Side-chain changes in an antibody Fv modelled against a Macrococcus IDEAL domain-containing protein

The antibody covered a largely helical surface of the IDEAL domain-containing protein from Macrococcus. The site ran from a stretch rich in leucine and glutamate, past a methionine and a glutamine, to tyrosines and aliphatic side chains toward the C terminus.

Target sequence: MQQLNQNGLEMFIGNLNNLYIELLIEDAMRENQKREYQQLIEESLLNHNEQDFLLYTTALKKLEAI

Starting antibody: VH: EVQLQQSGTVLARPGTSVKMSCKASGYIFTVRYIHWVKQRPGQGLEWIGSINPSNGNTNYKQKFKGKAKLTAVTSASTAYMEVNSLTNEDSAVYYCTRESFLEDFAYWGQGTLVTVSA VL: DIQMTQTTSSLSASLGDRVTIGCRASQDILKFLNWYQQKPDGAVRLLIYYASRLQSGVPSRFSGSGSGTHFSLTISNLEQEDIGTYFCHQYLSDPPTFGSGTKLEIK

Predicted complex (target, then binder):
């Protein structure tokens, strides 16, 4: 076959863009949620709260892993 | 739409191995971990392990190290689990599931029933 | 390992009822908790994630609440299709662990 027709190529590219946009939205949500825990980590350091520091650090690591 | 299609029921003898499959569709296979979960009849769910399809890296619950082997073939968008040295304790339904942000285990396969009997 | 406890193993309720299923974690898991429904045929479906967020396509009569160590799933206006077993699941710490399940029956 010489090539995909132009409609087939446009649909394929459109589908890739939709999947990419979904991943971008998810990554933005991840970074926003991580920011909340980063702030909690900073507060735990200022307040010398070791238990909170460990807990929020664990949460941040989990968000990075998923 | 995300779908995970698992291989069919297996009847196996003790001491043999079984390899089951989990074919993924509706997303880019390499961007999310695949997890495996065991459920014995009338019992709860137990996590077995996970695989990163992009590089093949695995993580196992301690009791399944050496018992289960997770692999992935990116060209087929398929994850596999092999369970060796089968005993009656391995008779279970095995699920594959896909990890997602905050929704962890959002998408599940239909399960593969493995029955081990002499 | 973090132990997830569902003290009620089975529950019987009438159509239209409000049902609450509890789940307790052995240590603080913040909001890293999901609720799943397993239908009698074995199909598993995510209902609630991150303690209280409704999964897309799940009826709004399902809701989740709690954080830390105590969590609950509430089903309002119970329907026949809600028959099944409900599991909680923590994913803050490895290994991820599940509650033993609460079987819901319609009387």

All structures and outcomes described here were computed from models of the interface, and none was measured. Antibody residues carry the prefix H: (heavy chain) or L: (light chain), numbered sequentially along each chain, and unprefixed residues belong to the target. Each variant was built on the running best and compared with it.

The first variant changed H:valine 31 to serine and H:serine 100 to threonine, and it ranked higher than the starting design. In CDR-H1, H:Ser31 lay against Leu19, whereas the valine had made no stable contact. H:Thr100 in CDR-H3 only grazed Glu26. H:Ile28 gained packing with Asn15 and Leu16, and H:Arg32 a salt bridge to Glu22, although CDR-H3 lost contacts with Leu63 and Ile66. The smaller serine may have let CDR-H1 settle closer to the helix. This variant became the running best.

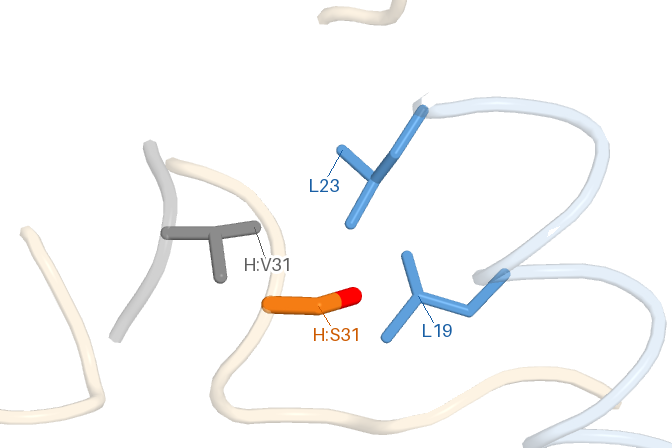
H:valine 31 to serine beside Leu19 and Leu23, with the old side chain in gray, the new one in orange and target residues in blue. These views use one predicted model apiece and draw its polar contacts as dashes; only those that persist from model to model count as bonds in the text.

Changing H:glycine 26 to glutamine, L:phenylalanine 32 to tryptophan, L:tyrosine 49 to histidine and L:leucine 92 to phenylalanine gave an expected stronger binder. In CDR-L1, L:Trp32 replaced packing against Tyr37 with a hydrogen bond, kept Ala59 and added Lys62 and Leu63. In CDR-L3, L:Phe92 kept Thr58 and Ala59, adding Leu55 and a backbone hydrogen bond with Lys62. The other changed positions remained marginal. Elsewhere, H:Arg98 paired with Glu22, H:Glu103 lost a salt bridge to Lys62, and L:Asp28 approached the like-charged Asp52. The larger rings plausibly covered the C-terminal helix better. All four changes were carried forward.

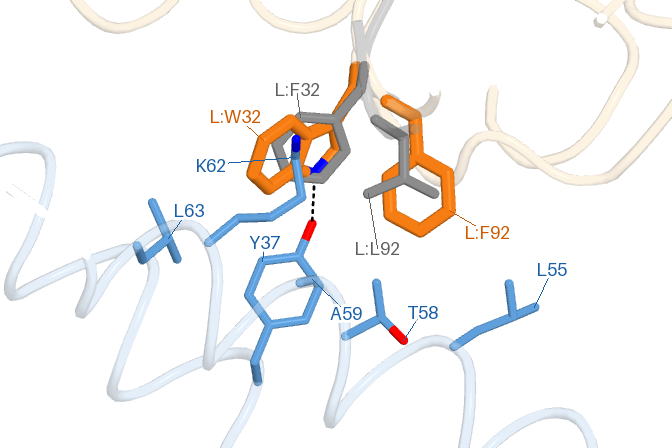
L:phenylalanine 32 to tryptophan and L:leucine 92 to phenylalanine, with Tyr37, Leu55, Ala59 and Lys62.

A variant combining H:arginine 32 to serine, H:arginine 98 to lysine and L:aspartate 28 to glutamate ranked far lower. It could not be placed reliably on the target, so its contacts were unknown. Serine could not reproduce the salt bridges from H:Arg32 to Glu22 and Glu26, a likely contributor.

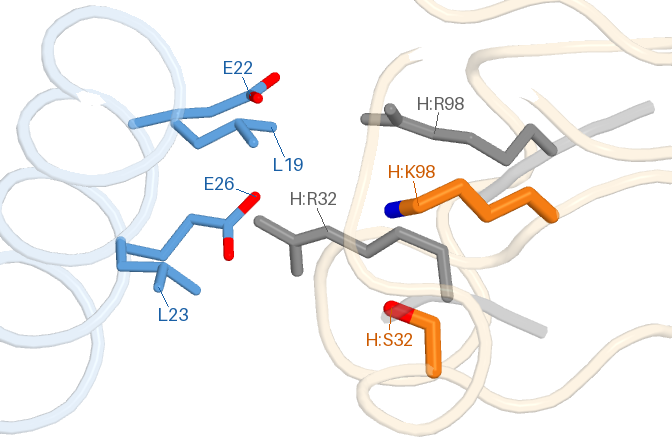
H:arginine 32 to serine and H:arginine 98 to lysine, near Glu22 and Glu26.

With H:isoleucine 28 to leucine, H:serine 31 to phenylalanine, H:arginine 32 to tyrosine and L:tyrosine 50 to phenylalanine, the antibody greatly underperformed in silico. No dependable binding mode emerged. The changes removed a positive charge facing the glutamates and the CDR-L2 hydroxyl available to bond with Tyr37, and may also have crowded Leu19.

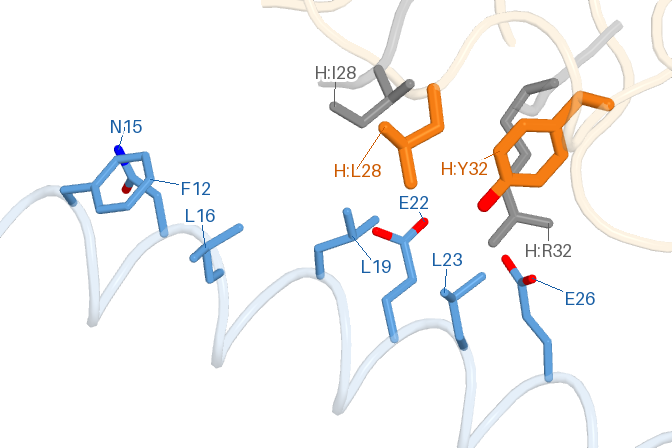
H:arginine 32 to tyrosine and H:isoleucine 28 to leucine, with Asn15, Leu16, Leu19, Glu22 and Glu26.

Changing H:isoleucine 28 to aspartate, H:arginine 32 to tyrosine, L:tyrosine 50 to arginine and L:phenylalanine 92 to aspartate was expected to give a much weaker binder. Its position on the target was uncertain. The aspartates replaced nonpolar side chains that had rested on Leu16, Leu19 and Leu55, where burying a charge would probably be costly.

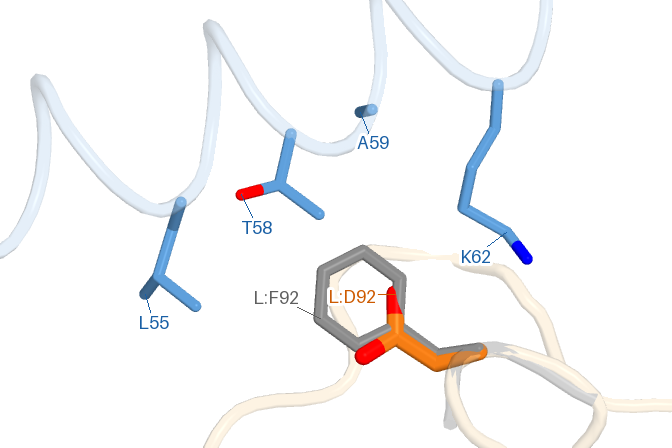
L:phenylalanine 92 to aspartate, overlaid on the earlier pose beside Leu55, Thr58, Ala59 and Lys62.

The next variant carried H:arginine 98 to lysine, L:aspartate 28 to glutamate, L:leucine 30 to phenylalanine and L:tyrosine 50 to phenylalanine. It ranked far lower and gave no credible complex. Every charge was preserved, which suggested that shape and hydrogen bonding mattered too. L:Leu30 had fitted among Tyr37, Leu55 and Tyr56, where a ring may have been too bulky.

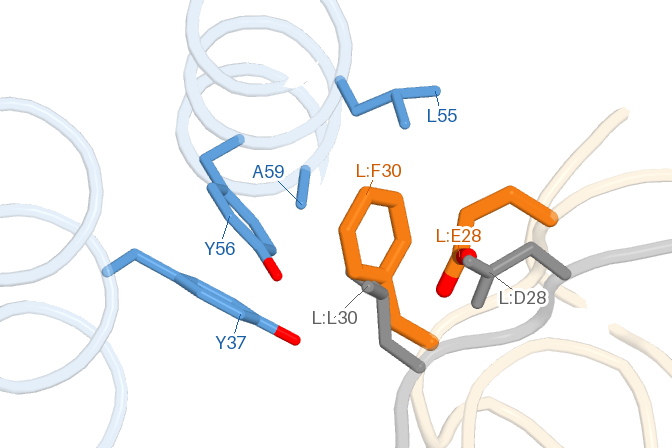
L:leucine 30 to phenylalanine and L:aspartate 28 to glutamate, with Tyr37, Leu55 and Tyr56.

Together, H:glutamate 103 to methionine, H:aspartate 104 to glutamine and L:arginine 53 to tyrosine outperformed the running best in silico. Direct contacts did not explain this. H:Met103 made no stable contact, H:Gln104 merely brushed Met29, and L:Tyr53 gave up the arginine's faint contacts. H:Ile28 also left Leu19. Removing negative charge from CDR-H3 may have suited the acidic target, and L:Asp28 no longer sat close to Asp52. This variant became the running best.

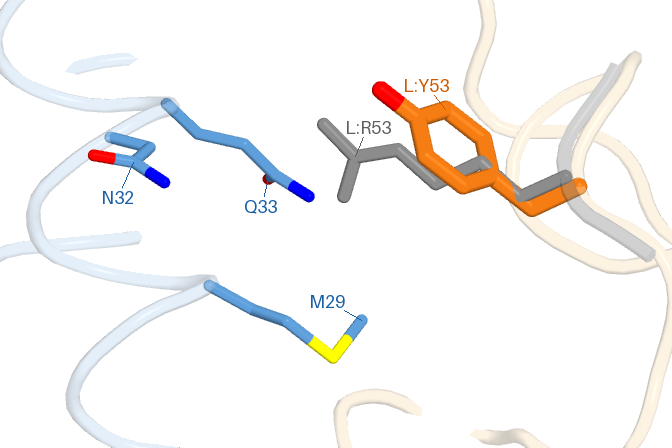
L:arginine 53 to tyrosine near Met29, Asn32 and Gln33.

Changing L:leucine 30 to arginine and L:tryptophan 32 to methionine produced a much weaker predicted binder, with no trustworthy placement. The original pair had covered Tyr37 and the helix from Leu55 to Leu63. A charge probably suited that largely nonpolar patch poorly, and methionine offered neither the indole's broad face nor its hydrogen-bond donor.

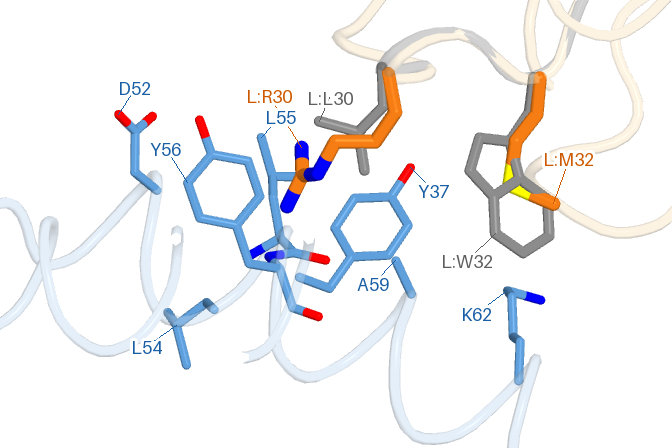
L:leucine 30 to arginine and L:tryptophan 32 to methionine, overlaid on the earlier pose with Tyr37, Leu55, Tyr56 and Ala59.

The variant with H:isoleucine 28 to threonine and H:arginine 98 to alanine ranked far lower. Neither new residue held a contact, so the packing on Asn15 and Leu16 and the H:Arg98 salt bridge to Glu22 disappeared. The antibody shifted, with H:Ser31 leaving Leu19 and L:Tyr50 gaining a hydrogen bond to Glu36. One or both original residues apparently helped anchor the heavy chain.

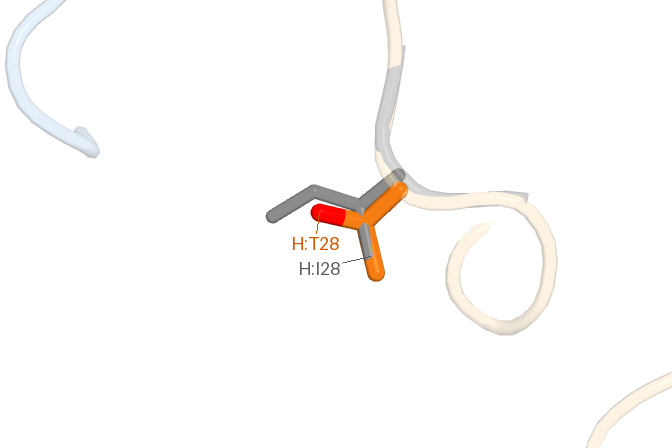
H:isoleucine 28 to threonine, with the earlier antibody overlaid on the new pose and no target residue near enough to draw.

A combination of H:isoleucine 28 to leucine, H:arginine 32 to serine, L:tyrosine 50 to arginine and L:phenylalanine 92 to histidine underperformed severely in silico. Its binding mode was unresolved. Losing the H:Arg32 salt bridges while placing a more polar ring by Leu55 and Ala59 could have loosened both chains at once.

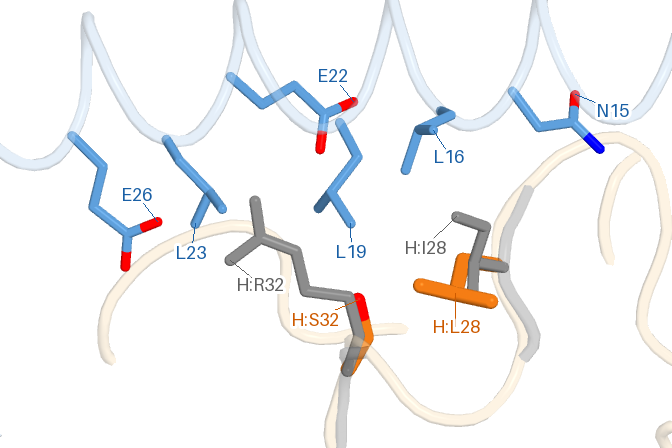
H:isoleucine 28 to leucine and H:arginine 32 to serine, overlaid on the earlier pose with Asn15, Leu16, Glu22 and Glu26.

After H:isoleucine 28 to leucine, L:tryptophan 32 to tyrosine and L:tyrosine 50 to glycine, the antibody was expected to be a far weaker binder. No reliable complex was predicted. The changes altered the hydrogen-bond partners of Tyr37, and glycine presumably left a gap where L:Tyr50 had leaned on Gln33.

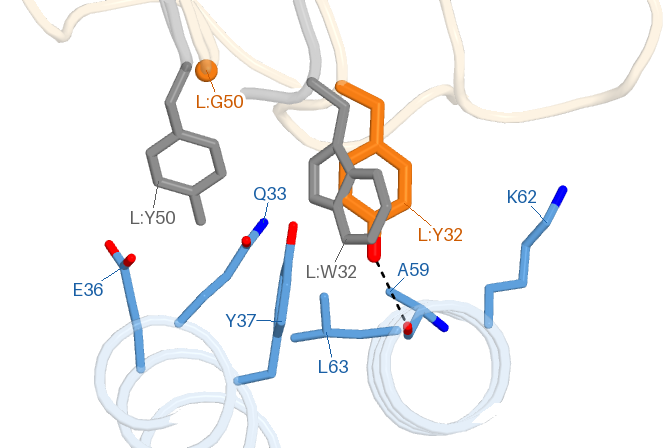
L:tryptophan 32 to tyrosine and L:tyrosine 50 to glycine, with Gln33, Tyr37, Ala59 and Lys62.

The pairing of H:serine 31 to proline with H:leucine 102 to valine ranked lower. H:Val102 kept the CDR-H3 contact with Ile66, but H:Pro31 left Leu19 and only skimmed Leu23. In addition, H:Ile28 lost Asn15, H:Arg32 lost Glu22 and H:Phe101 lost Ile66. Proline's constrained backbone may have displaced its CDR-H1 neighbours.

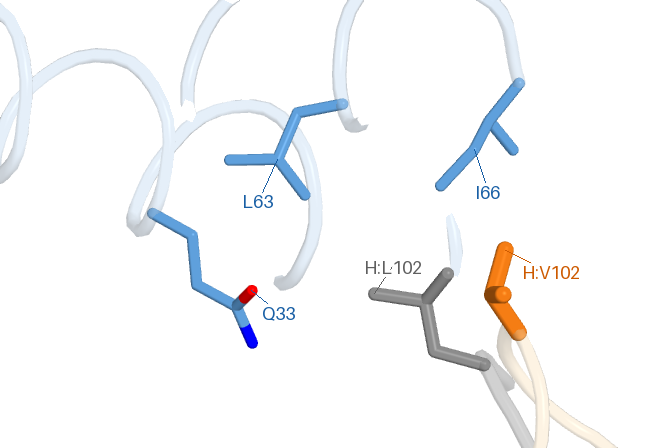
H:leucine 102 to valine near Gln33, Leu63 and Ile66.

Another variant changed H:glutamine 26 to glycine, H:tyrosine 33 to proline, L:tryptophan 32 to phenylalanine and L:histidine 49 to tyrosine. It underperformed in silico. L:Phe32 packed against Tyr37, Ala59 and Lys62 but lacked tryptophan's hydrogen bond and its reach to Leu63. New packing of framework L:Tyr49 on Met29 and a backbone hydrogen bond between L:Tyr91 and Lys62 evidently did not compensate. This fitted a preference for tryptophan, although the proline, which made no stable contact, could have acted through loop shape.

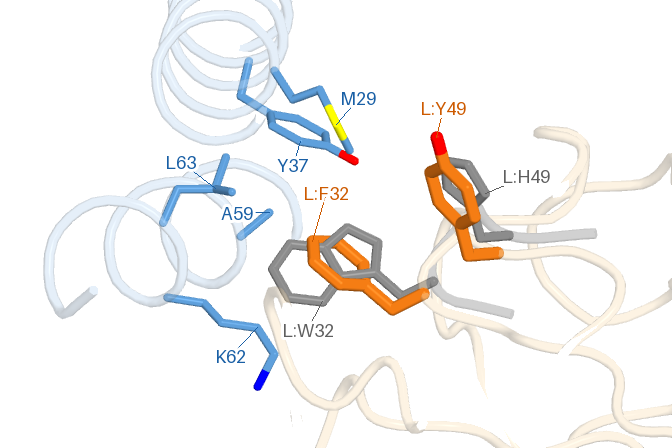
L:tryptophan 32 to phenylalanine and L:histidine 49 to tyrosine, with Met29, Tyr37, Ala59, Lys62 and Leu63.

Changing H:serine 31 to arginine, H:arginine 32 to lysine, H:phenylalanine 101 to tyrosine and L:phenylalanine 92 to leucine gave an expected weaker binder. H:Lys32 paired with Glu26 but not Glu22, H:Arg31 missed Leu19, and H:Ile28 lost its packing. H:Tyr101 traded Met29 and Arg30 for a hydrogen bond to Gln33, while L:Leu92 lost Leu55 and Thr58. These losses seemed to outweigh new light-chain contacts with Met29, Tyr37 and Lys62.

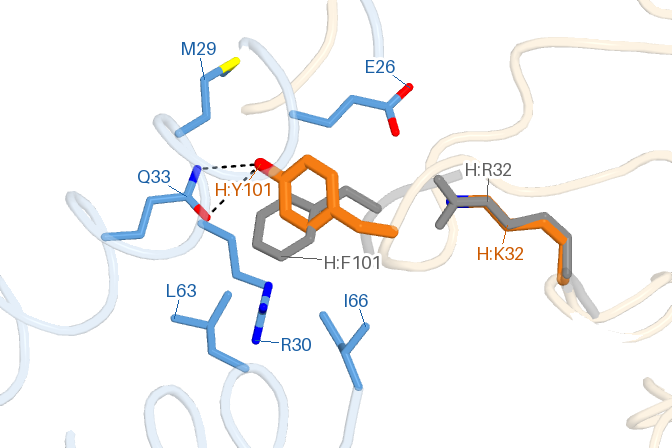
H:phenylalanine 101 to tyrosine and H:arginine 32 to lysine, with the earlier antibody overlaid on the new pose beside Glu26, Met29, Gln33 and Ile66.

With H:serine 31 to glutamate, L:aspartate 28 to arginine and L:lysine 31 to valine, the design ranked lower. The contacts gave no clear reason, since H:Glu31 retained Leu19 and L:Arg28 kept Leu55 while gaining a salt bridge to Asp52. L:Val31 grazed Tyr37, whereas the lysine had grazed Glu36. An added carboxylate near the acidic helix was one possible cost.

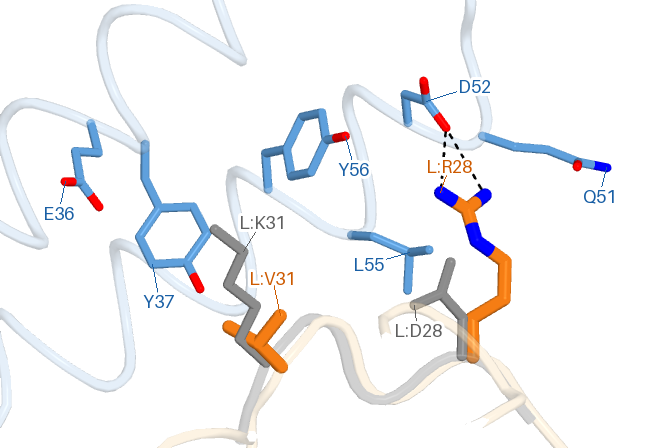
L:aspartate 28 to arginine and L:lysine 31 to valine, with Glu36, Tyr37, Asp52 and Leu55.

A variant bearing H:isoleucine 28 to threonine, H:arginine 32 to glutamate and L:tyrosine 50 to arginine underperformed by a wide margin in silico. It had no well-defined position on the target. The charge reversal probably turned attraction to Glu22 and Glu26 into repulsion, compounding the loss of the ring beside Gln33.

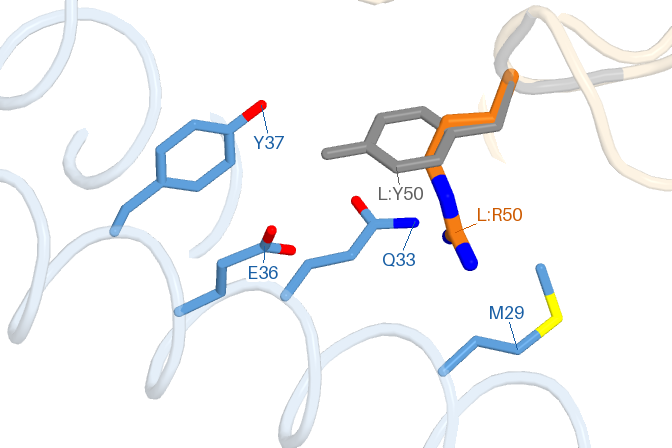
L:tyrosine 50 to arginine, overlaid on the earlier pose with Gln33, Glu36 and Tyr37.

Changing H:isoleucine 28 to proline and H:serine 31 to aspartate yielded a weaker predicted binder. Both new residues rested on Leu19, but the isoleucine's contacts with Asn15 and Leu16 were gone. Reduced coverage of the helix, added negative charge or both may have been responsible.

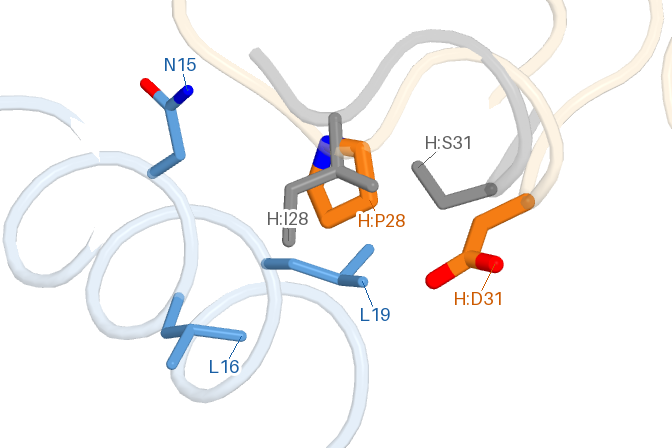
H:isoleucine 28 to proline and H:serine 31 to aspartate, beside Asn15, Leu16 and Leu19.

The combination of H:arginine 32 to tyrosine, L:aspartate 28 to glycine, L:leucine 30 to tyrosine and L:tyrosine 50 to arginine ranked far lower. The modelled complex was too uncertain to interpret. The changes removed a partner of Glu22 and Glu26 and probably disturbed the fit around Tyr37 and Leu55.

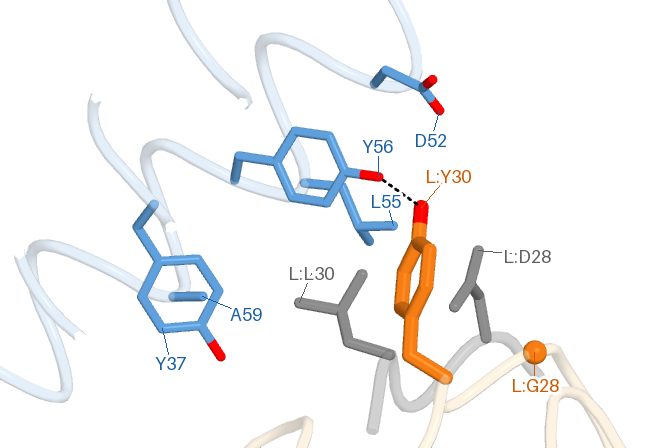
L:leucine 30 to tyrosine and L:aspartate 28 to glycine, with Tyr37, Leu55 and Tyr56.

The best design overall was the seventh variant, which ranked far higher than the start and had a confidently predicted interface. Its accumulated changes gave H:Gln26, H:Ser31, H:Thr100, H:Met103, H:Gln104, L:Trp32, L:His49, L:Tyr53 and L:Phe92.

Final antibody: VH: EVQLQQSGTVLARPGTSVKMSCKASQYIFTSRYIHWVKQRPGQGLEWIGSINPSNGNTNYKQKFKGKAKLTAVTSASTAYMEVNSLTNEDSAVYYCTRETFLMQFAYWGQGTLVTVSA VL: DIQMTQTTSSLSASLGDRVTIGCRASQDILKWLNWYQQKPDGAVRLLIHYASYLQSGVPSRFSGSGSGTHFSLTISNLEQEDIGTYFCHQYFSDPPTFGSGTKLEIK

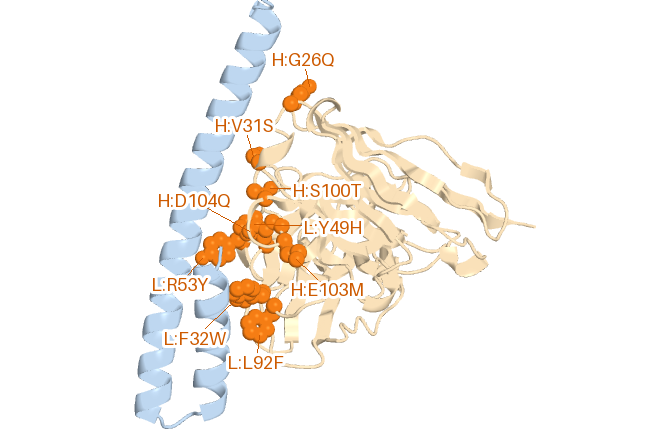
The final complex, with the target in pale blue, the antibody in pale orange and side chains that differ from the start as orange spheres.

Because changes always came in groups, preferences at single positions remained inferences. On the heavy chain, the predictions favored arginines at H:32 and H:98 facing the acidic patch of Glu22 and Glu26, isoleucine at H:28 against Asn15 and Leu16, and a small, neutral serine at H:31 against Leu19. Nonpolar H:Phe101 and H:Leu102 covered the surface between Glu26 and Ile66, and neutral residues appeared preferable at H:103 and H:104. On the light chain, the predictions favored leucine at L:30 among Tyr37, Leu55 and Tyr56, tryptophan at L:32 and tyrosine at L:50 hydrogen-bonded to Tyr37, and phenylalanine at L:92 across Leu55, Thr58 and Ala59. They disfavored variants that replaced either arginine, even with lysine, removed L:Tyr50, put prolines or acidic residues in CDR-H1, or introduced charge at L:30 or L:92.